Q: How can a small helical protein grip a site made mostly of loops, where scattered hydrophobic side chains lie among serines, lysines and exposed backbone? The target is a bacterial PemK/MazF family toxin from a type II toxin-antitoxin system.

Target: MLRKTKRKIVLAPFPFDDLSSDKIRPALRLTRIIGTHRQTVLAYITSKVPPSPLTSDLILDSSHPDFALTGLKITSTLRIHLLYTIANDHILRELGELPPAFDAEVDERLRSLFELAS

Starting 79-residue minibinder: MTRKEELKELFKKLAEYYVEARKAKTQEEKVEAYKKANEFVEDNNLDEIGYPGDGGLSEEEIREIIADVYKEVYKKAFQ

Predicted complex (target, then binder):
């Protein structure tokens, strides 16, 4: 197995720009638990489908046969450019996992975002 | 009508907007379908169902609704 970290979909607080309140939102966990502060990197998931999605957006379509694996309720958008780090113990629970069919699309968007070689 | 039946009808209507978007032949039609879907989610608070603080249906009931929507809307629409 080439990748050991399974990409889970979790409920976690998201630090909005205005910081008026921490809202609990779904997110994709991208990394293992890192370091003595036990941190992990998440990518934000919105319940909205942007009418003009960015190239770093990935629509998690509820009509996909494996959508149920996500634990999401409705079509959602993974916003791969909205990355944030939290202590792992701030994650409230796991909802599900990224369906394997989406693994390559996430990889490609991360690679493109960071301008890394194929 | 029960809360479960009401919620199922709402999710079916939402799914119809997503079908409209997926079948759209122009970008303008696709944008409009997603706008309708987003407004419908907001108007009916569908993005918070089944998360902490919801107070509504169980996870099993929500999974059943989602499965029914798939069969009754998506499978029919996309053969």
């Amino acid at each position: 197995m080439l990748r050991k970290t399974k990409r889970k979909i979790v409920l976690a607080p998201f630090p909005f720009d205005d910081l008026s309140s921490d809202k609990i939102r779904p997110a994709l966990r991208l990394t293992r638990i890192i370091g003595t502060h036990r941190q992990t990197v998440l990518a934000y998931i919105t319940s909205k489908v942007p009418p003009s999605p960015l190239t770093s957006d990935l629509i998690l379509d509820s009509s996909h046969p494996d959508f149920a694996l996500t634990g999401l309720k409705i079509t959602s958008t993974l916003r791969i450019h909205l990355l944030y780090t939290i202590a792992n113990d701030h994650i409230l629970r796991e909802l599900g996992e990224l369906p394997p069919a989406f693994d390559a699309e996430v990889d490609e968007r991360l690679r493109s975002l960071f301008e890394l070689a194929s | 009508m029960t809360r479960k039946e009401e919620l199922k009808e709402l999710f079916k209507k939402l799914a119809e907007y997503y079908v409209e978007a997926r079948k759209a032949k122009t970008q303008e039609e696709k944008v409009e379908a997603y706008k309708k879907a987003n407004e419908f989610v907001e108007d009916n608070n569908l993005d918070e169902i089944g998360y902490p603080g919801d107070g509504g249906l169980s996870e099993e009931e929500i999974r059943e609704i989602i499965a029914d929507v798939y069969k009754e809307v998506y499978k029919k629409a996309f053969q």

A: It has to combine nonpolar contact with well-placed polar partners. In the starting model, binder F11, L14 and V41 gather around target I74, while binder E42 and E59 pair with target K48 and R93. All structures and outcomes here are computed, not measured. Each variant is compared with the template, the best design so far.

Q: How does L14F+Y34M+E48R+I62D compare with the template in affinity?

A: It is predicted to match it closely, and the template stays. The binder sits differently: F14 in helix 1 leaves target I74, position 34 in helix 2 trades target V49 for A68 and L69, and D62 in helix 3 loses target K73. Loop residue R48 only grazes target L11. With the pose changed, this says little about the original contacts.

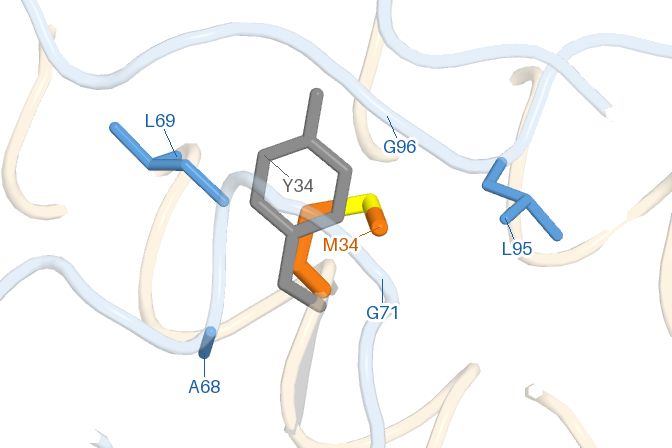
Y34M, with the old binder overlaid on the new pose near target A68 and L69, shows the old side chain in gray, the new in orange and target residues in blue. The close-ups each come from a single predicted structure, whose polar contacts are dashed; a bond that most other predictions lack is treated as absent in the text.

Q: Should Y18H+E42V go into affinity maturation?

A: No; it is predicted to undermine binding severely, leaving no reliable pose. Binder Y18, in helix 1, rests against target T75, and histidine is shorter. Valine at 42, in helix 2, cannot form the salt bridge to target K48. Either loss could matter.

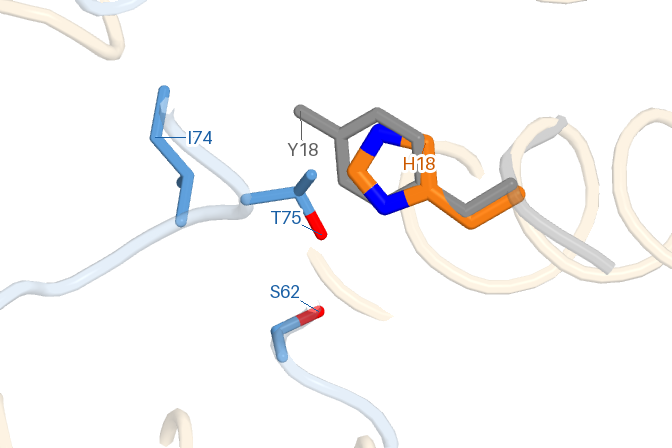
Y18H is shown near target S62, I74 and T75.

Q: Following Q27M+Y34E+D47E+I62M, how does the design bind?

A: Far worse, by prediction, with no dependable placement. Binder Q27 hardly reaches target P51, but Y34 covers target V49, I62 meets target K73, and loop residue D47 hydrogen-bonds to target S47. A charge against valine and a longer acid at 47 are both plausible costs.

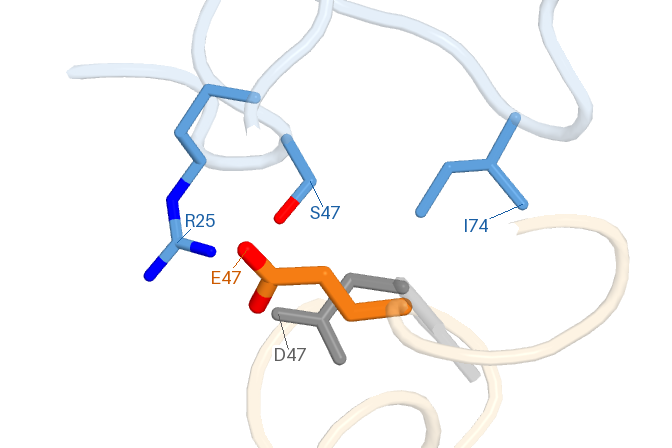
D47E is shown near target R25, S47 and I74.

Q: Where does Y18F+N38Y stand against the template?

A: Its predicted affinity falls far short, and the pose is uncertain. Binder position 18 loses its hydroxyl beside target T75. N38, in helix 2, lies against target K48 and hydrogen-bonds to the backbone of target V49, where a bulky ring may fit poorly.

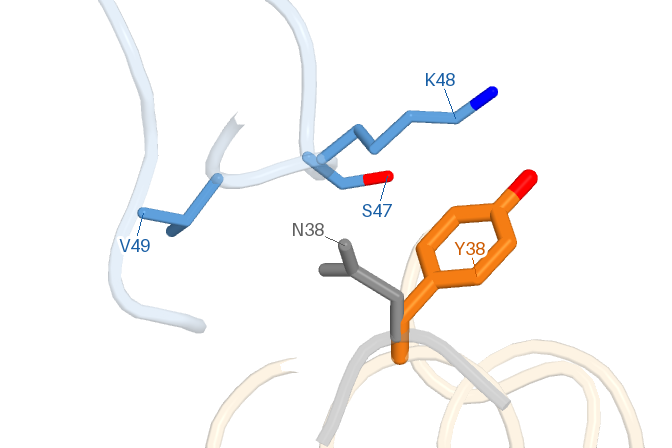
N38Y is shown near target S47, K48 and V49.

Q: Is V31A+V41S worth carrying forward?

A: No; modelled binding suffers badly, and no convincing complex emerges. These helix 2 valines touch target P51 and I74, respectively. Smaller side chains probably leave both nonpolar surfaces less covered.

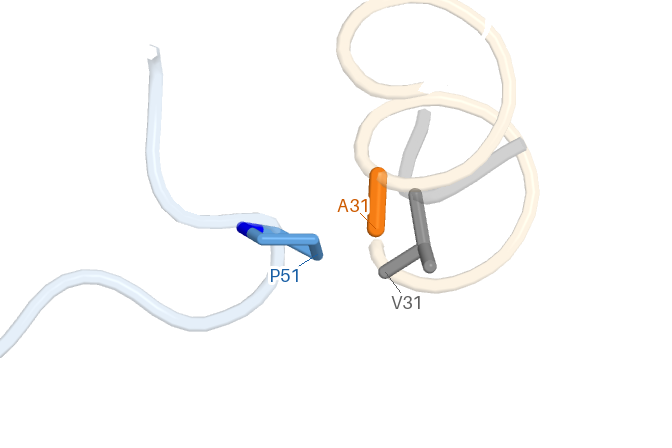
V31A is shown beside target P51.

Q: How does the binder fare after Q27T+N38D?

A: It is expected to bind far worse, without a settled pose. Binder Q27 has only a marginal contact with target P51 to lose. Aspartate at 38 keeps asparagine's size but cannot donate a hydrogen bond, which may matter beside the backbone of target V49.

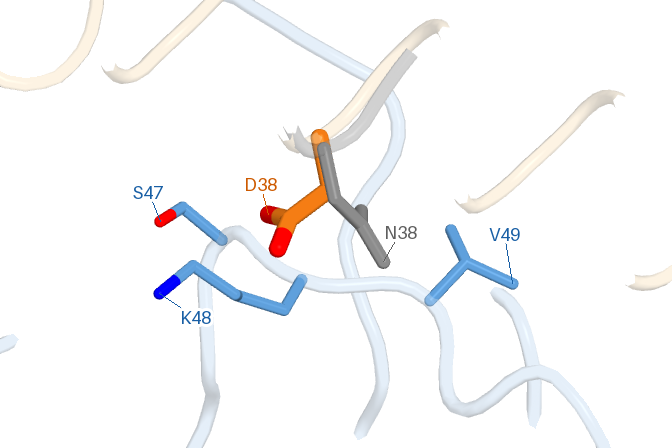
N38D is shown near target S47, K48 and V49.

Q: How does N38G+Y74S compare in affinity?

A: It is predicted to trail the template by far, with no trustworthy pose. Glycine removes the binder side chain beside target K48 and V49 and may loosen helix 2. Serine probably cannot replace Y74 in helix 3, which lies across target S62 and S63 and hydrogen-bonds to S62.

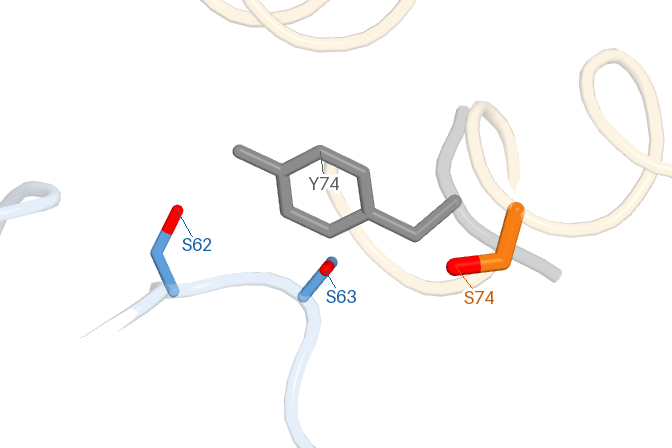
Y74S is shown near target S62 and S63.

Q: Should P52V+Q79K be kept?

A: Yes; it greatly boosts predicted binding and becomes the template. Binder P52, in a loop, only brushes target L11 and L92, and neither V52 nor terminal K79 holds a lasting contact. Elsewhere, binder Y18 gains a hydrogen bond to the backbone of target T75, D47 a salt bridge to target R25, and Y70 a contact with target S62, while some packing against target K48, K73 and P65 goes. Removing proline may let the loop settle differently, but neither substitution is tested alone.

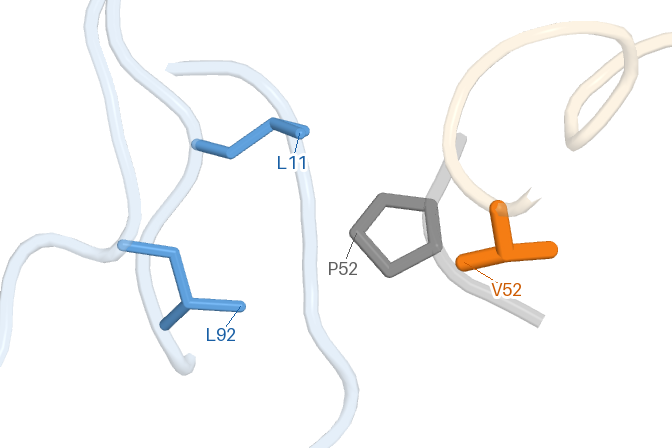
P52V is shown near target L11 and L92.

Q: Following N38F+F78H, how does binding compare?

A: It is computed to be far worse, and the binder has no clear position. Phenylalanine cannot make binder N38's hydrogen bond to target V49 and may crowd target K48. Binder F78, near the chain's end, only skims target S63, so position 38 is the likelier cause.

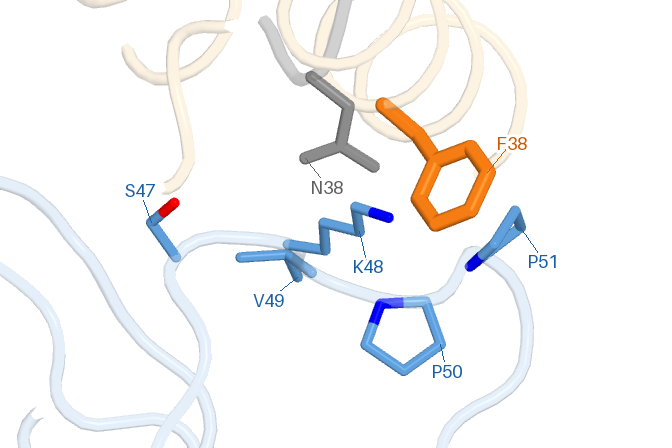
N38F is shown along target S47 through P51.

Q: How does Y18F+E42S+R63M+I66P measure up?

A: Predicted affinity falls far below the template's, with no credible pose. Methionine removes binder R63's positive charge near target K73, but F18 cannot hydrogen-bond to target T75 through its side chain, and S42 cannot form a salt bridge with target K48. Proline replaces I66, which touches target K73, and probably distorts helix 3.

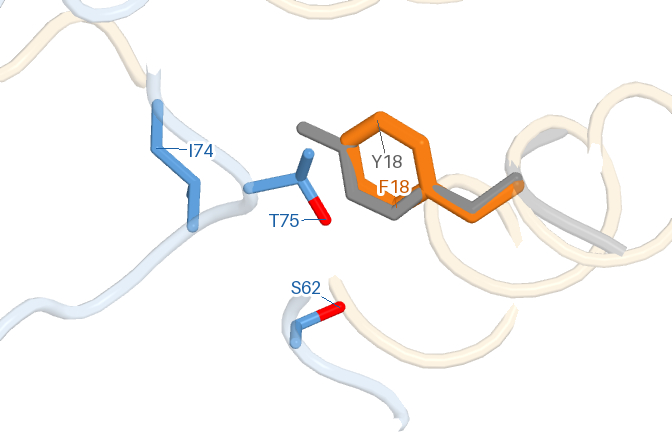
Y18F is shown near target S62, I74 and T75.

Q: Does Y34R+E59R belong in affinity maturation?

A: No; it is expected to weaken binding sharply, and docking becomes uncertain. Binder Y34's ring against target V49 gives way to a charged chain. In helix 3, E59's salt bridge with target R93 becomes a potential repulsion between arginines.

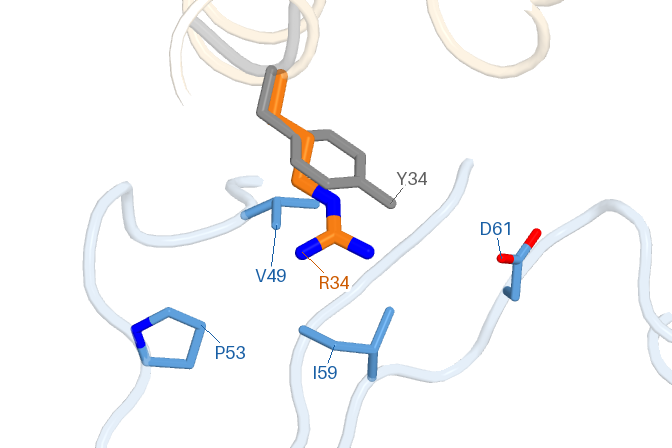
Y34R is shown near target V49, P53, I59 and D61.

Q: After F11Y+N38Q+F40L+R63F, how does the design bind?

A: Better, by prediction, and it becomes the template. Binder F63 lies against target G71 and K73, plausibly replacing charge repulsion with nonpolar contact, though the credit cannot be separated. Q38 still meets target K48 but loses the bond to V49. Y11 in helix 1 only grazes target K73 and I74, and position 40 in helix 2 stays out of contact.

Binder D47 gains contact with target I74, while Y51 and Y70 lose packing against target P26 and K73, respectively. Binder E42's salt bridge also goes, so neither it nor the bond from position 38 appears indispensable.

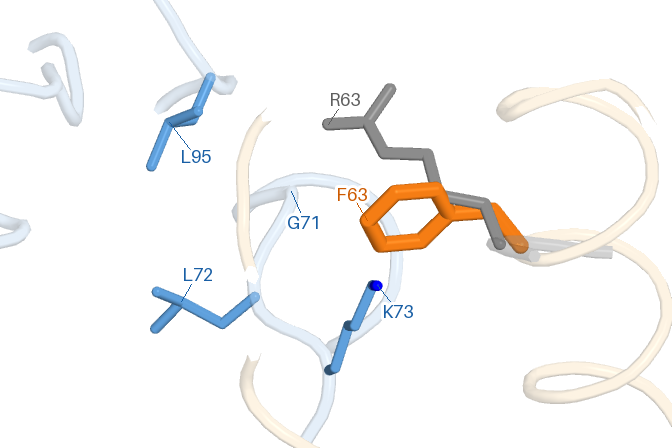
R63F is shown near target G71, L72, K73 and L95.

Q: How does G50W+Y70K compare with the template?

A: It falls far short in predicted affinity. Binder loop residue G50 scarcely reaches target R93, whereas W50 contacts target P26 and L72 and bonds through its backbone to target K73. In helix 3, however, K70 loses tyrosine's firm contact with target S62 and its hydrogen bond to the K73 backbone. That loss, or strain from replacing glycine, may outweigh the gains.

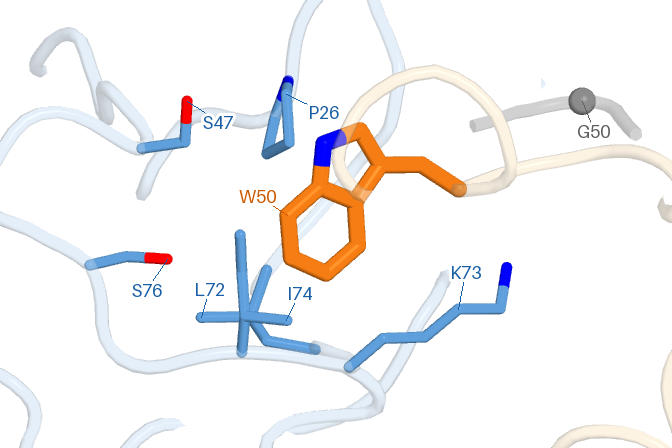
G50W is shown near target P26, L72, K73 and I74.

Q: Should Y11E+L14F be adopted?

A: No; it seems highly damaging to predicted binding, and no pose is well supported. Binder position 11 brings a charge near hydrophobic target I74, while L14, which touches I74, grows bulkier. The earlier variant with L14F held level only in another pose, so crowding remains possible.

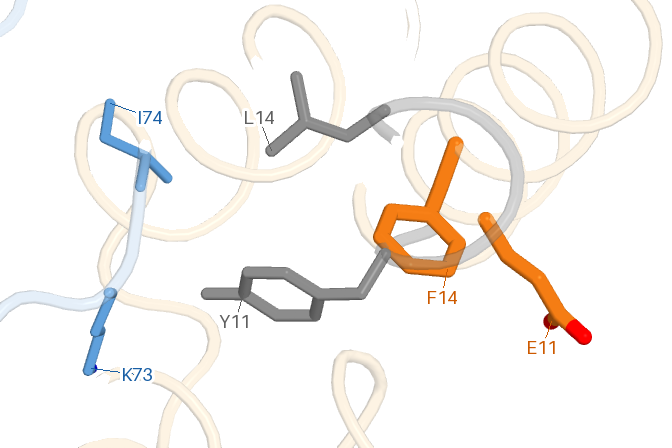
Y11E and L14F are shown near target K73 and I74.

Q: Following Y18K+D47G, how does the binder compare?

A: It is modelled as binding far worse, with its placement unresolved. Lysine replaces the binder ring that touches target T75 and hydrogen-bonds to its backbone. Glycine strips away binder D47's side chain beside target I74 and may make the loop floppier.

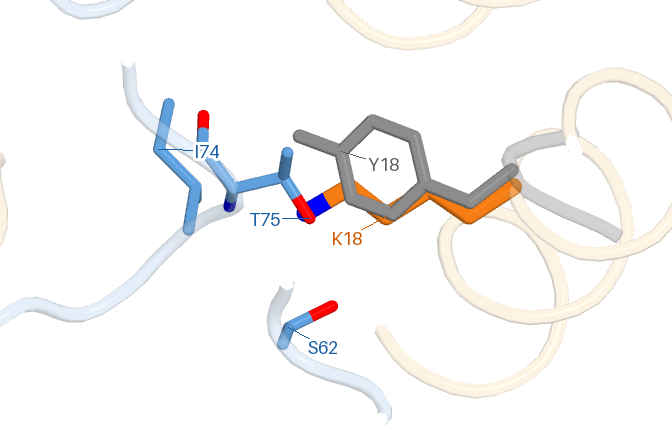
Y18K is shown near target S62, I74 and T75.

Q: Where does L46G+Y74K stand in affinity?

A: It is predicted to lag far behind, again without a reliable pose. Binder loop residue L46 lightly touches target K73 and I74 and may also support the fold. Flexible lysine is probably a poor substitute for binder Y74's flat ring and hydroxyl at target S62 and S63.

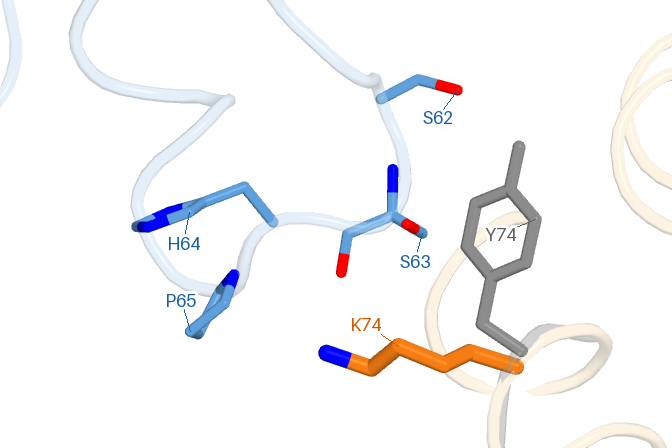
Y74K is shown along target S62 through P65.

Q: Should K12E+Y51H go forward?

A: Yes; it improves predicted binding and becomes the template. Binder position 12, in helix 1, has no steady target contact before or after, and loop position 51 loses its faint touch on target K73. Binder I49 newly meets target L72, perhaps through a loop adjustment, but the substituted residues' own contacts do not explain the gain.

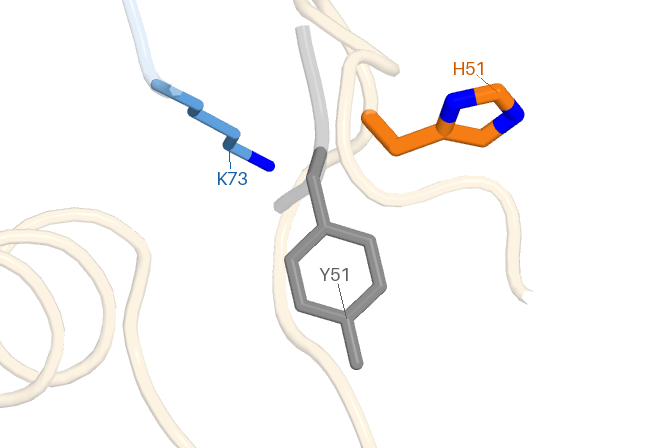
Y51H is shown near target K73.

Q: With L14Y+V41T+D47E+Y74W, how does the design bind?

A: Far worse, according to the prediction. Binder Y14 and T41 still touch target I74, and Y14 adds a hydrogen bond to the target T75 backbone. E47 trades target S47 for a salt bridge with R25, while W74 loses target S62. Binder Q27, E48 and I49 also lose their links to target S52, K73 and L72, respectively, suggesting that the larger side chains disturb the wider fit.

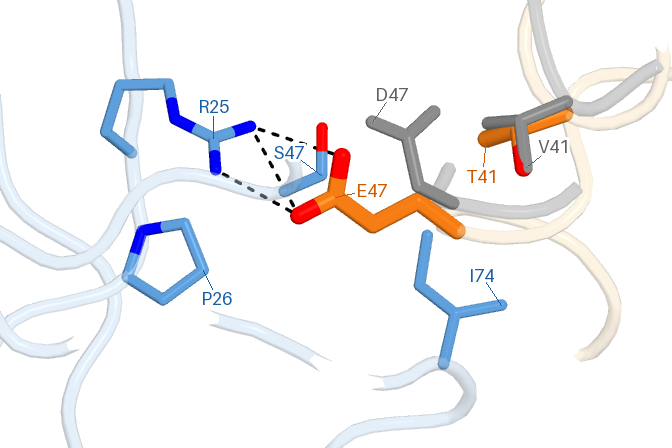
D47E and V41T are shown near target R25, P26, S47 and I74.

Q: How does L14Y+L46F compare in affinity?

A: It is predicted to fall far short. Binder Y14 again bonds to the target T75 backbone, F46 presses against target I74, and Y11 and Y70 gain contacts. Yet binder D47 loses its packing against target S47 and I74, and E48 its backbone bond to target K73. Extra rings around target I74 may displace the binder's loop.

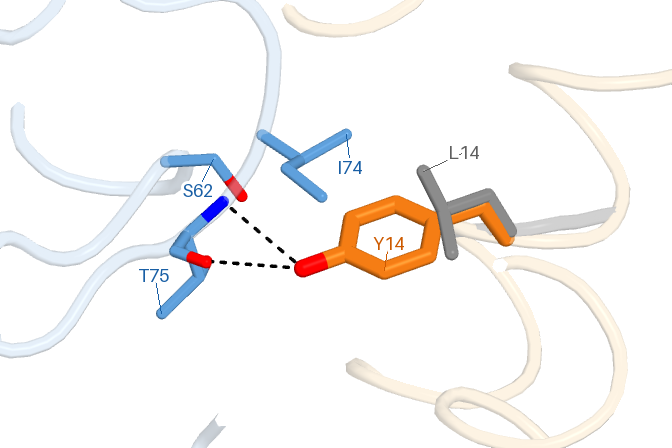
L14Y is shown near target S62, I74 and T75.

Q: Which design is best overall?

A: The one carrying P52V+Q79K, F11Y+N38Q+F40L+R63F and K12E+Y51H. It has a confidently modelled interface and is predicted to bind far better than the start.

Final binder: MTRKEELKELYEKLAEYYVEARKAKTQEEKVEAYKKAQELVEDNNLDEIGHVGDGGLSEEEIFEIIADVYKEVYKKAFK

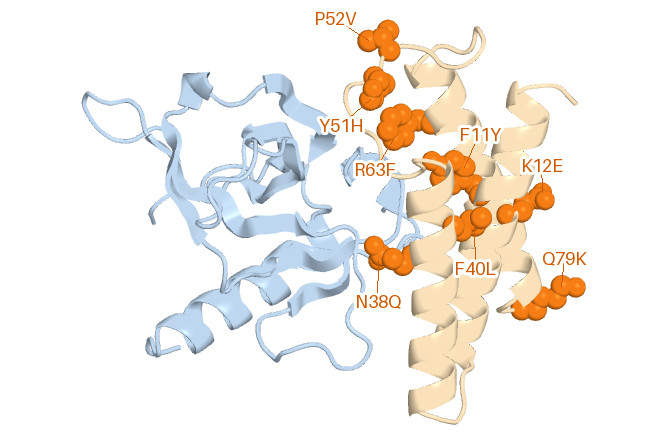
The final complex shows the target in pale blue, the binder in pale orange and the side chains that differ from the start as orange spheres.

Q: What does this target want from a binder?

A: The predictions favor moderate-sized aliphatic residues at binder positions 14 and 41 around target I74, with I49 against target L72 and L95. They favor tyrosines at 18, 70 and 74, combining ring contact with hydrogen bonds to target T75, K73 and S62, respectively. Binder V31 and Y34 cover the target's V49 to P51 stretch, and nonpolar F63 and I66 lie against target K73.

Among polar residues, they favor a short acid at binder 47 for target S47, an acid at 59 for target R93, arginine at 22 for target D61 and S63, and an amide at 38. They disfavor crowding target I74, replacing those three tyrosines, placing charge at 34, and putting proline or glycine into the helices. Since every substitution comes in a group, these preferences are inferences.